The starting design is a 94-residue minibinder with a very acidic N-terminus, and the modelling finds no dependable way to seat it on its target, archaeal ribonuclease P protein component 4.

Target sequence: MARKLRQAKIKRIAAERMQILLNEAFKVYRRDIRLASRYVSLAFEISKRSRVKMPKLLKYVLCRKCGSFLVPGLTMSTRIVSSPHRYVEIRCLNCGNVRRIPLK

Starting binder: EEEEEEEFEDDDDDEDIFEALAELAEEEDADLEFTFNPKTGTLKITFTKKGGKFYIEIPDSERFKFFELMVNGLKGELKSLLKAILKKEKKPIR

Predicted starting complex, target first:
């Protein structure tokens, strides 16, 4: 009983912190992209250590290789191709990492 | 019972976030490209098709709603939001 309550509290706090960091990154990225990158990198570290799933949006705006906040046109290139095969191409302009996500 | 399932960082459900946008791209017969307008801070989505290009912007007032819909995987609502914005925007030059 007490162990389950402690785990739930830890996960709730972690989820709150990750969401707060994501929101703050979107508030500051225009004036301080490095600070935004630190926020999303911290959210990723929280997810790993607390074993709480990242918000889905964080997975797309965080370069998992270098930790950069991915902003289309600034730090990343994003394309959604519909034909002949549907996929998303995400390219980090900071480290050059390319991620292709096939779509159904 | 206290399993350590920490390797599940890359959630393959990521495709759900983009599926609504991919469906919109197919309906418009266009490729989509995301950019931010640094002067206004809006998310700009450009549709590129044979008949020309047009774009929409997610204004600051809709920014948190857009992110909330994406994060929660609400692709139906996300698609509806983007279509409503698309109707308000004048079609750009061909």
């Amino acid at each position: 009983m007490a162990r389950k309550l402690r785990q739930a509290k830890i996960k709730r706090i972690a989820a709150e912190r990750m969401q707060i960091l994501l929101n703050e990154a979107f508030k500051v990225y225009r004036r301080d992209i490095r600070l935004a990158s630190r926020y999303v990198s911290l959210a990723f570290e929280i997810s790993k250590r607390s074993r709480v799933k990242m918000p889905k949006l964080l997975k797309y705006v965080l370069c998992r290789k270098c930790g950069s906040f991915l902003v289309p046109g600034l730090t990343m290139s994003t394309r959604i191709v519909s034909s002949p095969h549907r996929y998303v191409e995400i390219r980090c302009l900071n480290c050059g990492n390319v991620r292709r996500i096939p779509l159904k | 019972e206290e399993e350590e399932e920490e390797e599940f960082e890359d959630d393959d459900d990521d495709e759900d976030i983009f599926e609504a946008l991919a469906e919109l791209a197919e309906e418009e017969d266009a490729d989509l490209e995301f950019t931010f307008n640094p002067k206004t801070g809006t998310l700009k989505i450009t549709f590129t098709k044979k008949g020309g290009k047009f774009y929409i912007e997610i204004p600051d007032s809709e920014r948190f709603k857009f992110f909330e819909l994406m994060v929660n995987g609400l692709k139906g609502e996300l698609k509806s939001l983007l279509k409503a914005i698309l109707k308000k925007e004048k079609k750009p030059i061909r």

Every structure and binding verdict here is a computed prediction, not a measurement. All mutations are in the binder, and target residues are marked as such.

## Step 1: Asp14→Met/Thr40→Trp

Without a settled pose, neither original residue has contacts to describe. Is there any binding penalty from this pair?

Result: None; it's a predicted bonus, and the pair becomes the running best. A pose emerges, with Met14 in helix 2 against target Lys59, Tyr60 and Ile101, while Trp40, in a loop, finds no lasting partner. Methionine plausibly suits this largely nonpolar patch better than a carboxylate, though neither mutation is tested alone.

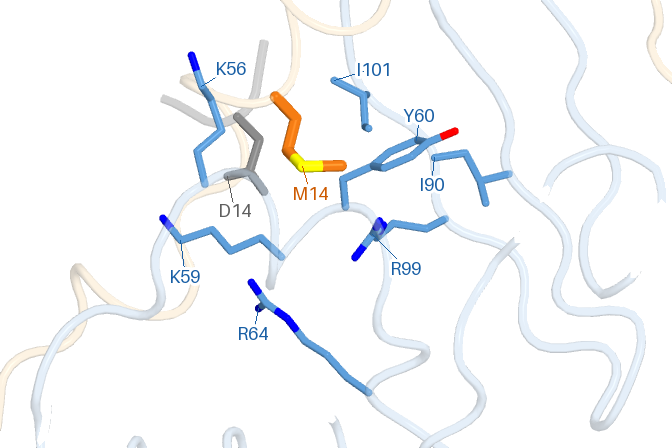
Asp14→Met, old side chain gray and new orange, with target residues including Lys59, Tyr60 and Ile101 in blue. The close-ups each come from a single predicted structure, whose polar contacts are dashed; a bond that most other predictions lack is treated as absent in the text.

## Step 2: Ile17→Trp/Phe66→Lys

Ile17 in helix 2 rests on target Lys56 and Tyr60; Phe66 in helix 3 has no regular target partner. Does replacing them cost us anything?

Result: Yes, predicted binding drops, and we discard the pair. The pose becomes uncertain again. Tryptophan may crowd the interface, or lysine may unsettle the binder's fold.

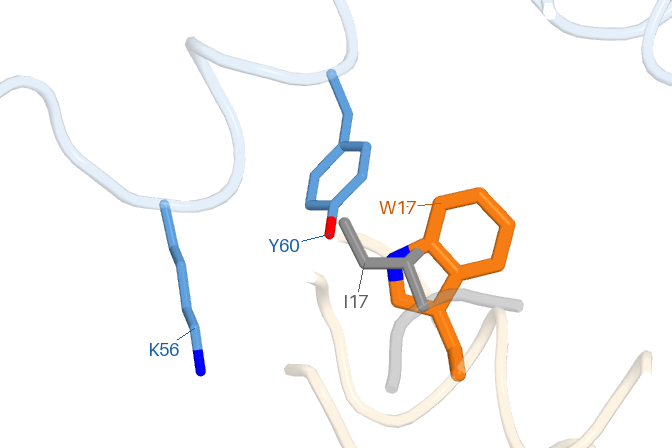
Ile17→Trp beside target Lys56 and Tyr60.

## Step 3: Glu33→Asp/Phe36→Arg

On strand 1, Glu33 touches target Arg79, and Phe36 target Gly73. Is this variant a stronger binder than the running best?

Result: Yes, it is predicted stronger, and we keep it. Both contacts survive and Arg36 adds target Leu74, perhaps because a long, polar side chain suits this loop. Binder Phe8 also reaches target Arg64, while binder Leu32 loses its packing against target Ile80.

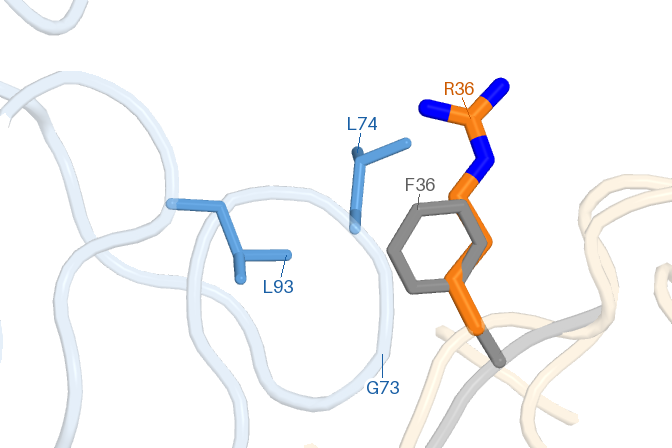
Phe36→Arg with target Gly73, Leu74 and Leu93.

## Step 4: Arg36→Trp/Arg63→Ser

Arg36 lies against target Gly73 and Leu74, which Arg63 in helix 3 only grazes. Any penalty for removing both arginines?

Result: Yes, a predicted penalty, so both stay. Trp36 retains the packing and adds a backbone hydrogen bond to target Gly73, so the local contacts don't explain the decline.

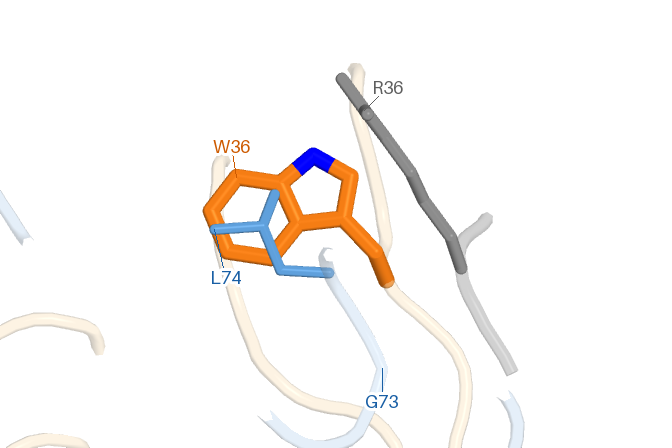
Arg36→Trp near target Gly73 and Leu74.

## Step 5: Glu5→Asp/Asp16→Asn

Glu5 in helix 1 forms a salt bridge with target Arg51, as Asp16 in helix 2 does with target Lys56. Does this pair cost us binding?

Result: No cost; predicted binding roughly holds, and the running best stands. Both bridges vanish, suggesting they contribute little, as is common for exposed charge pairs.

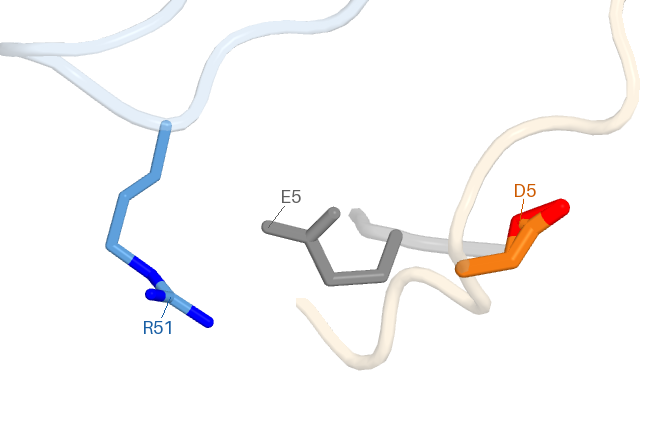
Glu5→Asp with target Arg51.

## Step 6: Glu15→Leu/Glu57→Asp/Val71→Tyr

Glu15 in helix 2 meets target Leu103 and Lys104, and Val71 in helix 3 meets target Phe26, Leu57 and Tyr60. Glu57 on strand 3 sits out. Is this variant stronger than the running best?

Result: Yes, stronger as modelled, and all three carry forward. The pose shifts: Tyr71 contacts target Phe26, Leu57 and Val61 and hydrogen-bonds to the backbone of target Leu70, while binder Asp12 engages target Lys56 and Tyr60. Leu15 makes only glancing contacts, and Asp57 none that persist. Tyrosine's ring and hydroxyl may explain the gain, but its share is not isolated.

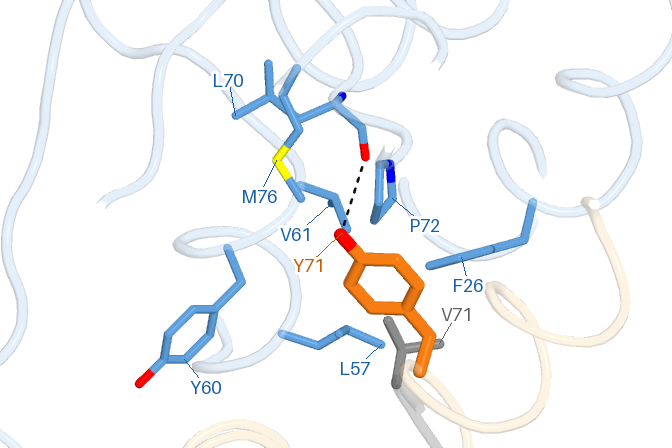
Val71→Tyr among target Phe26, Leu57, Tyr60, Val61 and Leu70.

## Step 7: Phe18→Tyr/Phe34→Val

Phe18 in helix 2 nestles among target Tyr60, Val88, Ile90 and Leu103. Phe34 on strand 1 touches target Thr78 and Ile80, pairing backbones with the former. Any penalty here?

Result: None predicted, and no real bonus either, so the running best stays. In a shifted pose, Tyr18 meets target Thr78, Val88 and Ile90, and Val34 keeps the backbone bond. Retaining a ring at 18 and the strand pairing may be enough.

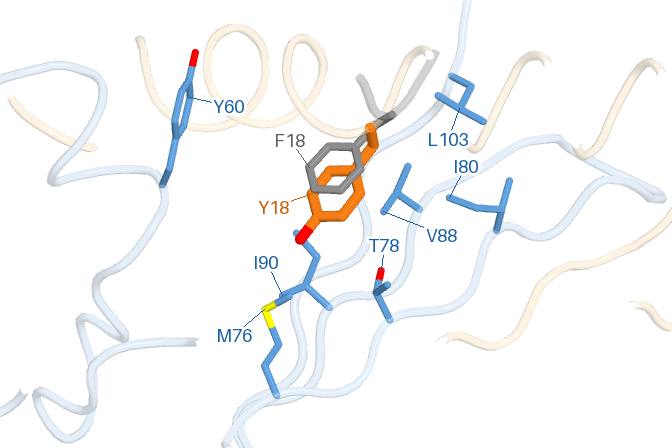
Phe18→Tyr with target Tyr60, Thr78, Val88, Ile90 and Leu103.

## Step 8: Glu26→Leu/Leu32→Phe

Glu26 in helix 2 forms a salt bridge with target Arg86. Leu32 on strand 1 holds target Ile80 through packing and a backbone hydrogen bond. Does changing them cost us anything?

Result: Yes, much predicted binding is lost, and we drop the pair. Leu26 still touches target Arg86 but cannot pair with its charge, while Phe32 keeps leucine's contacts. The missing bridge or the bulkier ring could be responsible.

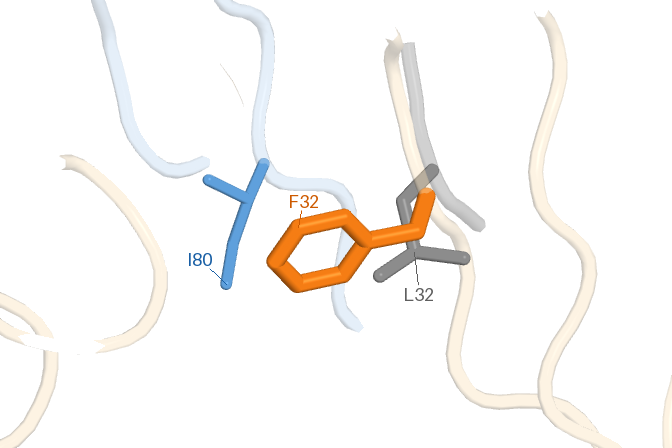
Leu32→Phe beside target Ile80.

## Step 9: Leu15→Gln/Glu19→Lys

In helix 2, Leu15 brushes target Tyr60 and Ile101 through Leu103, and Glu19 leans on target Leu103. Is this variant the stronger binder?

Result: No, it is predicted far weaker and is set aside. Gln15 hydrogen-bonds to the backbone of target Pro102, but Lys19 has no stable contact. Reversing a negative charge may be costly against so basic a target.

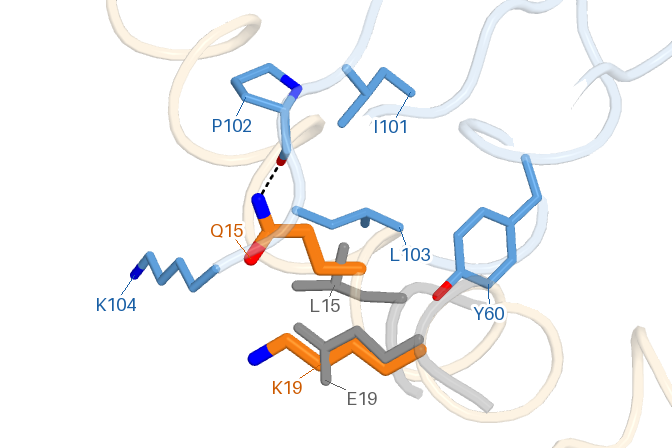
Leu15→Gln/Glu19→Lys with target Tyr60 and Ile101 through Lys104.

## Step 10: Phe18→Met/Thr35→Asn/Phe67→Val

Phe18 occupies the hydrophobic patch around target Val88, and Thr35 on strand 1 touches target Ser77. Phe67 in helix 3 spans target Phe26, Tyr29, Phe69, Val71 and Pro72. Any penalty from these three?

Result: Yes, a large predicted penalty, and none is kept. The pose moves. Asn35 holds its contact, but Met18 retains only target Val88, and Val67 merely skims target Val71 and Pro72. Losing both rings probably leaves two patches underfilled.

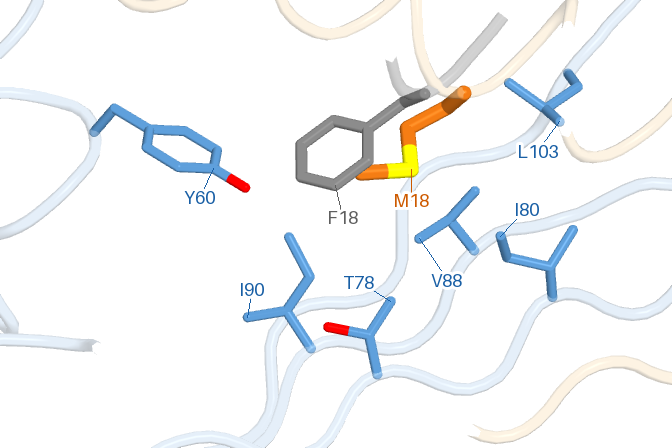
Phe18→Met among target Tyr60, Val88, Ile90 and Leu103.

## Step 11: Glu7→Tyr/Asp31→Glu/Phe34→Trp

Glu7 in helix 1 grazes target Lys53. On strand 1, Asp31 bridges to target Arg79 and touches target Val81, while Phe34 covers target Thr78 and Ile80. Do larger side chains cost us anything?

Result: Yes, computed binding falls, leaving the running best unchanged. Tyr7 settles on target Lys53, and Trp34 adds target Pro72 and another hydrogen bond to target Thr78. However, Glu31 leaves target Val81 and binder Tyr71 loses its hydrogen bond, so local gains may disturb the wider fit.

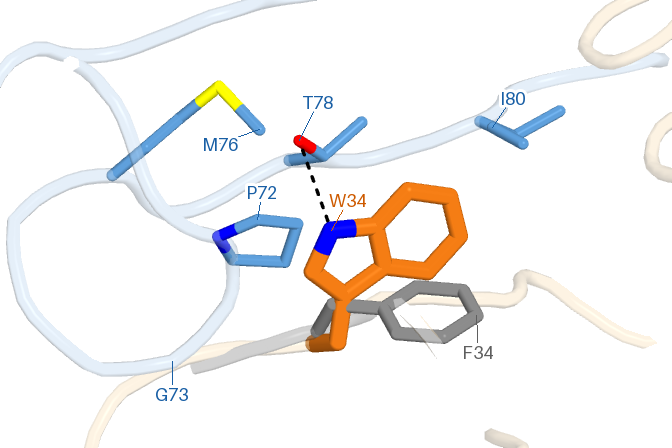
Phe34→Trp with target Pro72, Thr78 and Ile80.

## Step 12: Glu2→Gly/Met14→Leu/Tyr71→Ile

Glu2, near the terminus, has no lasting contact. Met14 now touches target Leu57 and Tyr60, and Tyr71 bonds to target Leu70. Is this variant stronger than the running best?

Result: No, it is predicted weaker, and we pass it over. In an altered pose, Leu14 and Ile71 both pack around target Tyr60, while Gly2 stays free. Isoleucine cannot supply tyrosine's hydrogen bond, which may contribute.

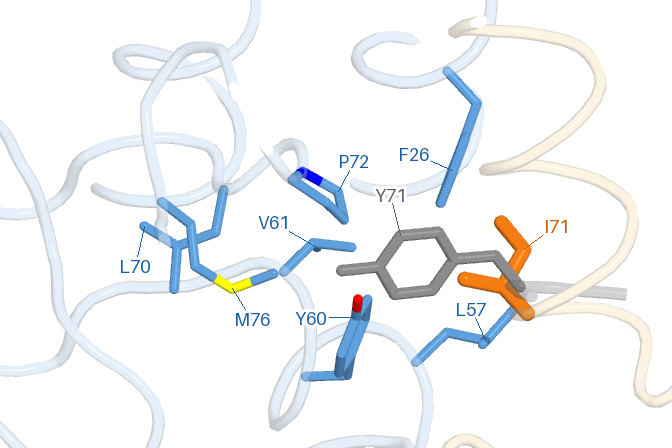
Tyr71→Ile among target Phe26, Leu57, Tyr60 and Leu70.

## Step 13: Glu4→Ala/Leu32→Asn

Glu4 in helix 1 has no consistent partner here, whereas Leu32 pairs with target Ile80. Any penalty from replacing them?

Result: Yes, a heavy predicted penalty, and the variant is dropped. No reliable pose remains. A likely cause is asparagine, which is polar and a poor strand former, facing a hydrophobic neighbor.

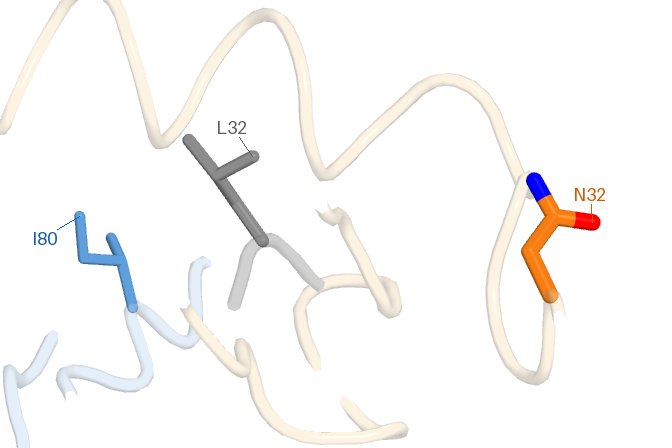
Leu32→Asn beside target Ile80, with the variant overlaid on the earlier design's pose.

## Step 14: Asp10→Asn/Asp33→Tyr/Arg36→Thr

Loop residue Asp10 brushes target Lys56, and Asp33 touches target Arg79. Arg36 rests on target Gly73 and now hydrogen-bonds to the backbone of target Leu74. Does this trio cost us binding?

Result: Yes, modelled binding weakens, and the running best stands. Asn10 disengages, Tyr33 keeps its neighbor, and Thr36 bonds to the backbone of target Gly73 instead. Losing arginine's reach, or two negative charges, may matter.

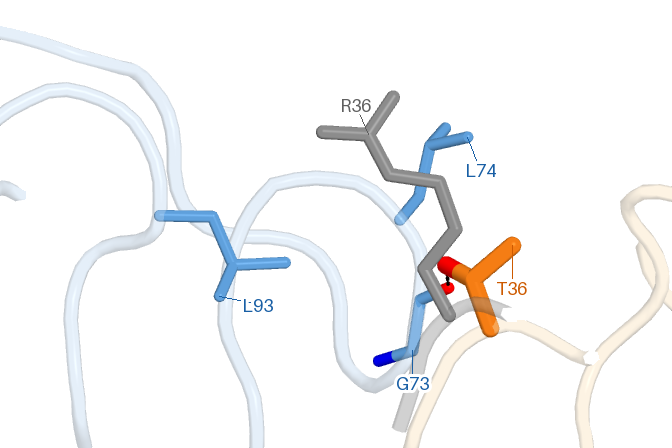
Arg36→Thr with target Gly73, Leu74 and Leu93.

## Step 15: Asp10→Gly/Phe34→Ile

Asp10 lightly touches target Lys56, and Phe34 lies across target Thr78 and Ile80. Is this variant a stronger binder than the running best?

Result: Yes, it is predicted stronger, and we adopt it. Gly10 keeps the light touch, and Ile34 leaves target Ile80 but stays paired with target Thr78. Binder Phe8 gains target Lys56 and Lys59, and binder Asp31 bonds to the backbone of target Ser82. Glycine may free the loop, and β-branched isoleucine may suit the strand; we cannot separate the two.

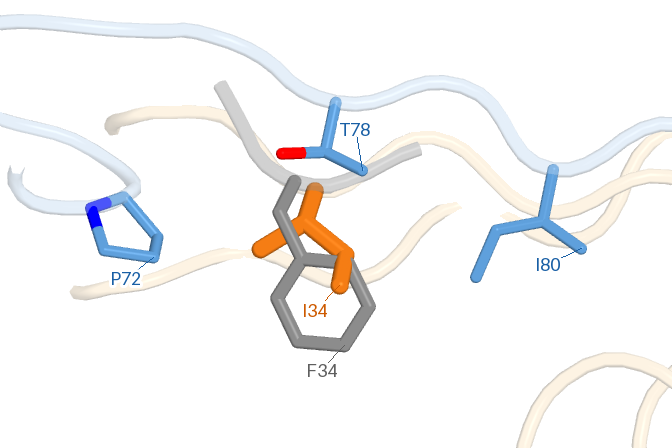
Phe34→Ile with target Pro72, Thr78 and Ile80.

## Step 16: Pro38→Lys/Leu43→Phe

Loop residue Pro38 has no regular target contact, and Leu43 on strand 2 sits against target Pro72. Any penalty from this pair?

Result: Yes, a large predicted one, so neither is kept. Lys38 stays unengaged and Phe43 adds target Gly73, but the contacts just gained by binder Phe8 and Asp31 disappear. The ring may crowd the fit, or the loop may need proline's rigidity.

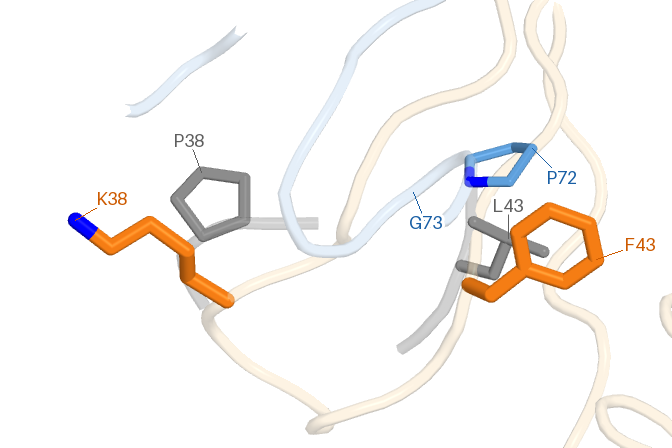
Pro38→Lys/Leu43→Phe with target Pro72 and Gly73.

## What does this target want?

The overall best is the design from step 15, predicted to bind far better than the start, with a confidently modelled interface. It carries Asp10→Gly/Asp14→Met/Glu15→Leu/Glu33→Asp/Phe34→Ile/Phe36→Arg/Thr40→Trp/Glu57→Asp/Val71→Tyr.

Final binder: EEEEEEEFEGDDDMLDIFEALAELAEEEDADLDITRNPKWGTLKITFTKKGGKFYIDIPDSERFKFFELMYNGLKGELKSLLKAILKKEKKPIR

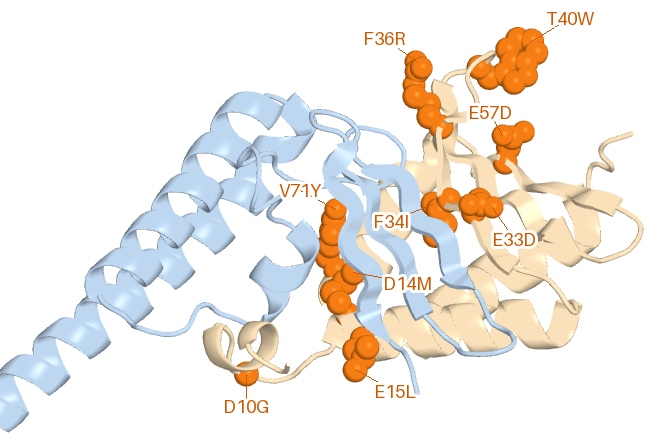
The final complex, target pale blue and binder pale orange, with side chains that differ from the start as orange spheres.

Because mutations come in groups, each positional preference is an inference. The predictions favor a binder strand paired with target Thr78 and Ile80, with medium-sized aliphatic side chains at Leu32 and Ile34, followed by a long, polar Arg36.

They also favor hydrophobic cover from two helices. Binder Met14 and an aromatic residue at 18 cover the surface around target Tyr60, Val88 and Ile90. Binder Phe67 covers target Tyr29, Val71 and Pro72, and binder Tyr71 combines packing with a hydrogen bond to target Leu70. Around this core, acidic binder residues complement a basic target: Glu26 meets target Arg86, Asp31 meets target Arg79, and Glu19 lies by the target's C-terminus. Helix 1 adds salt bridges too, though those lost in step 5 seem dispensable.

The predictions argue against shrinking the rings at binder positions 18 and 67, removing the acids at 19 and 26, making 32 polar, or placing bulky aromatics at 17, 32 or 43. An extra contact alone does not promise better predicted binding.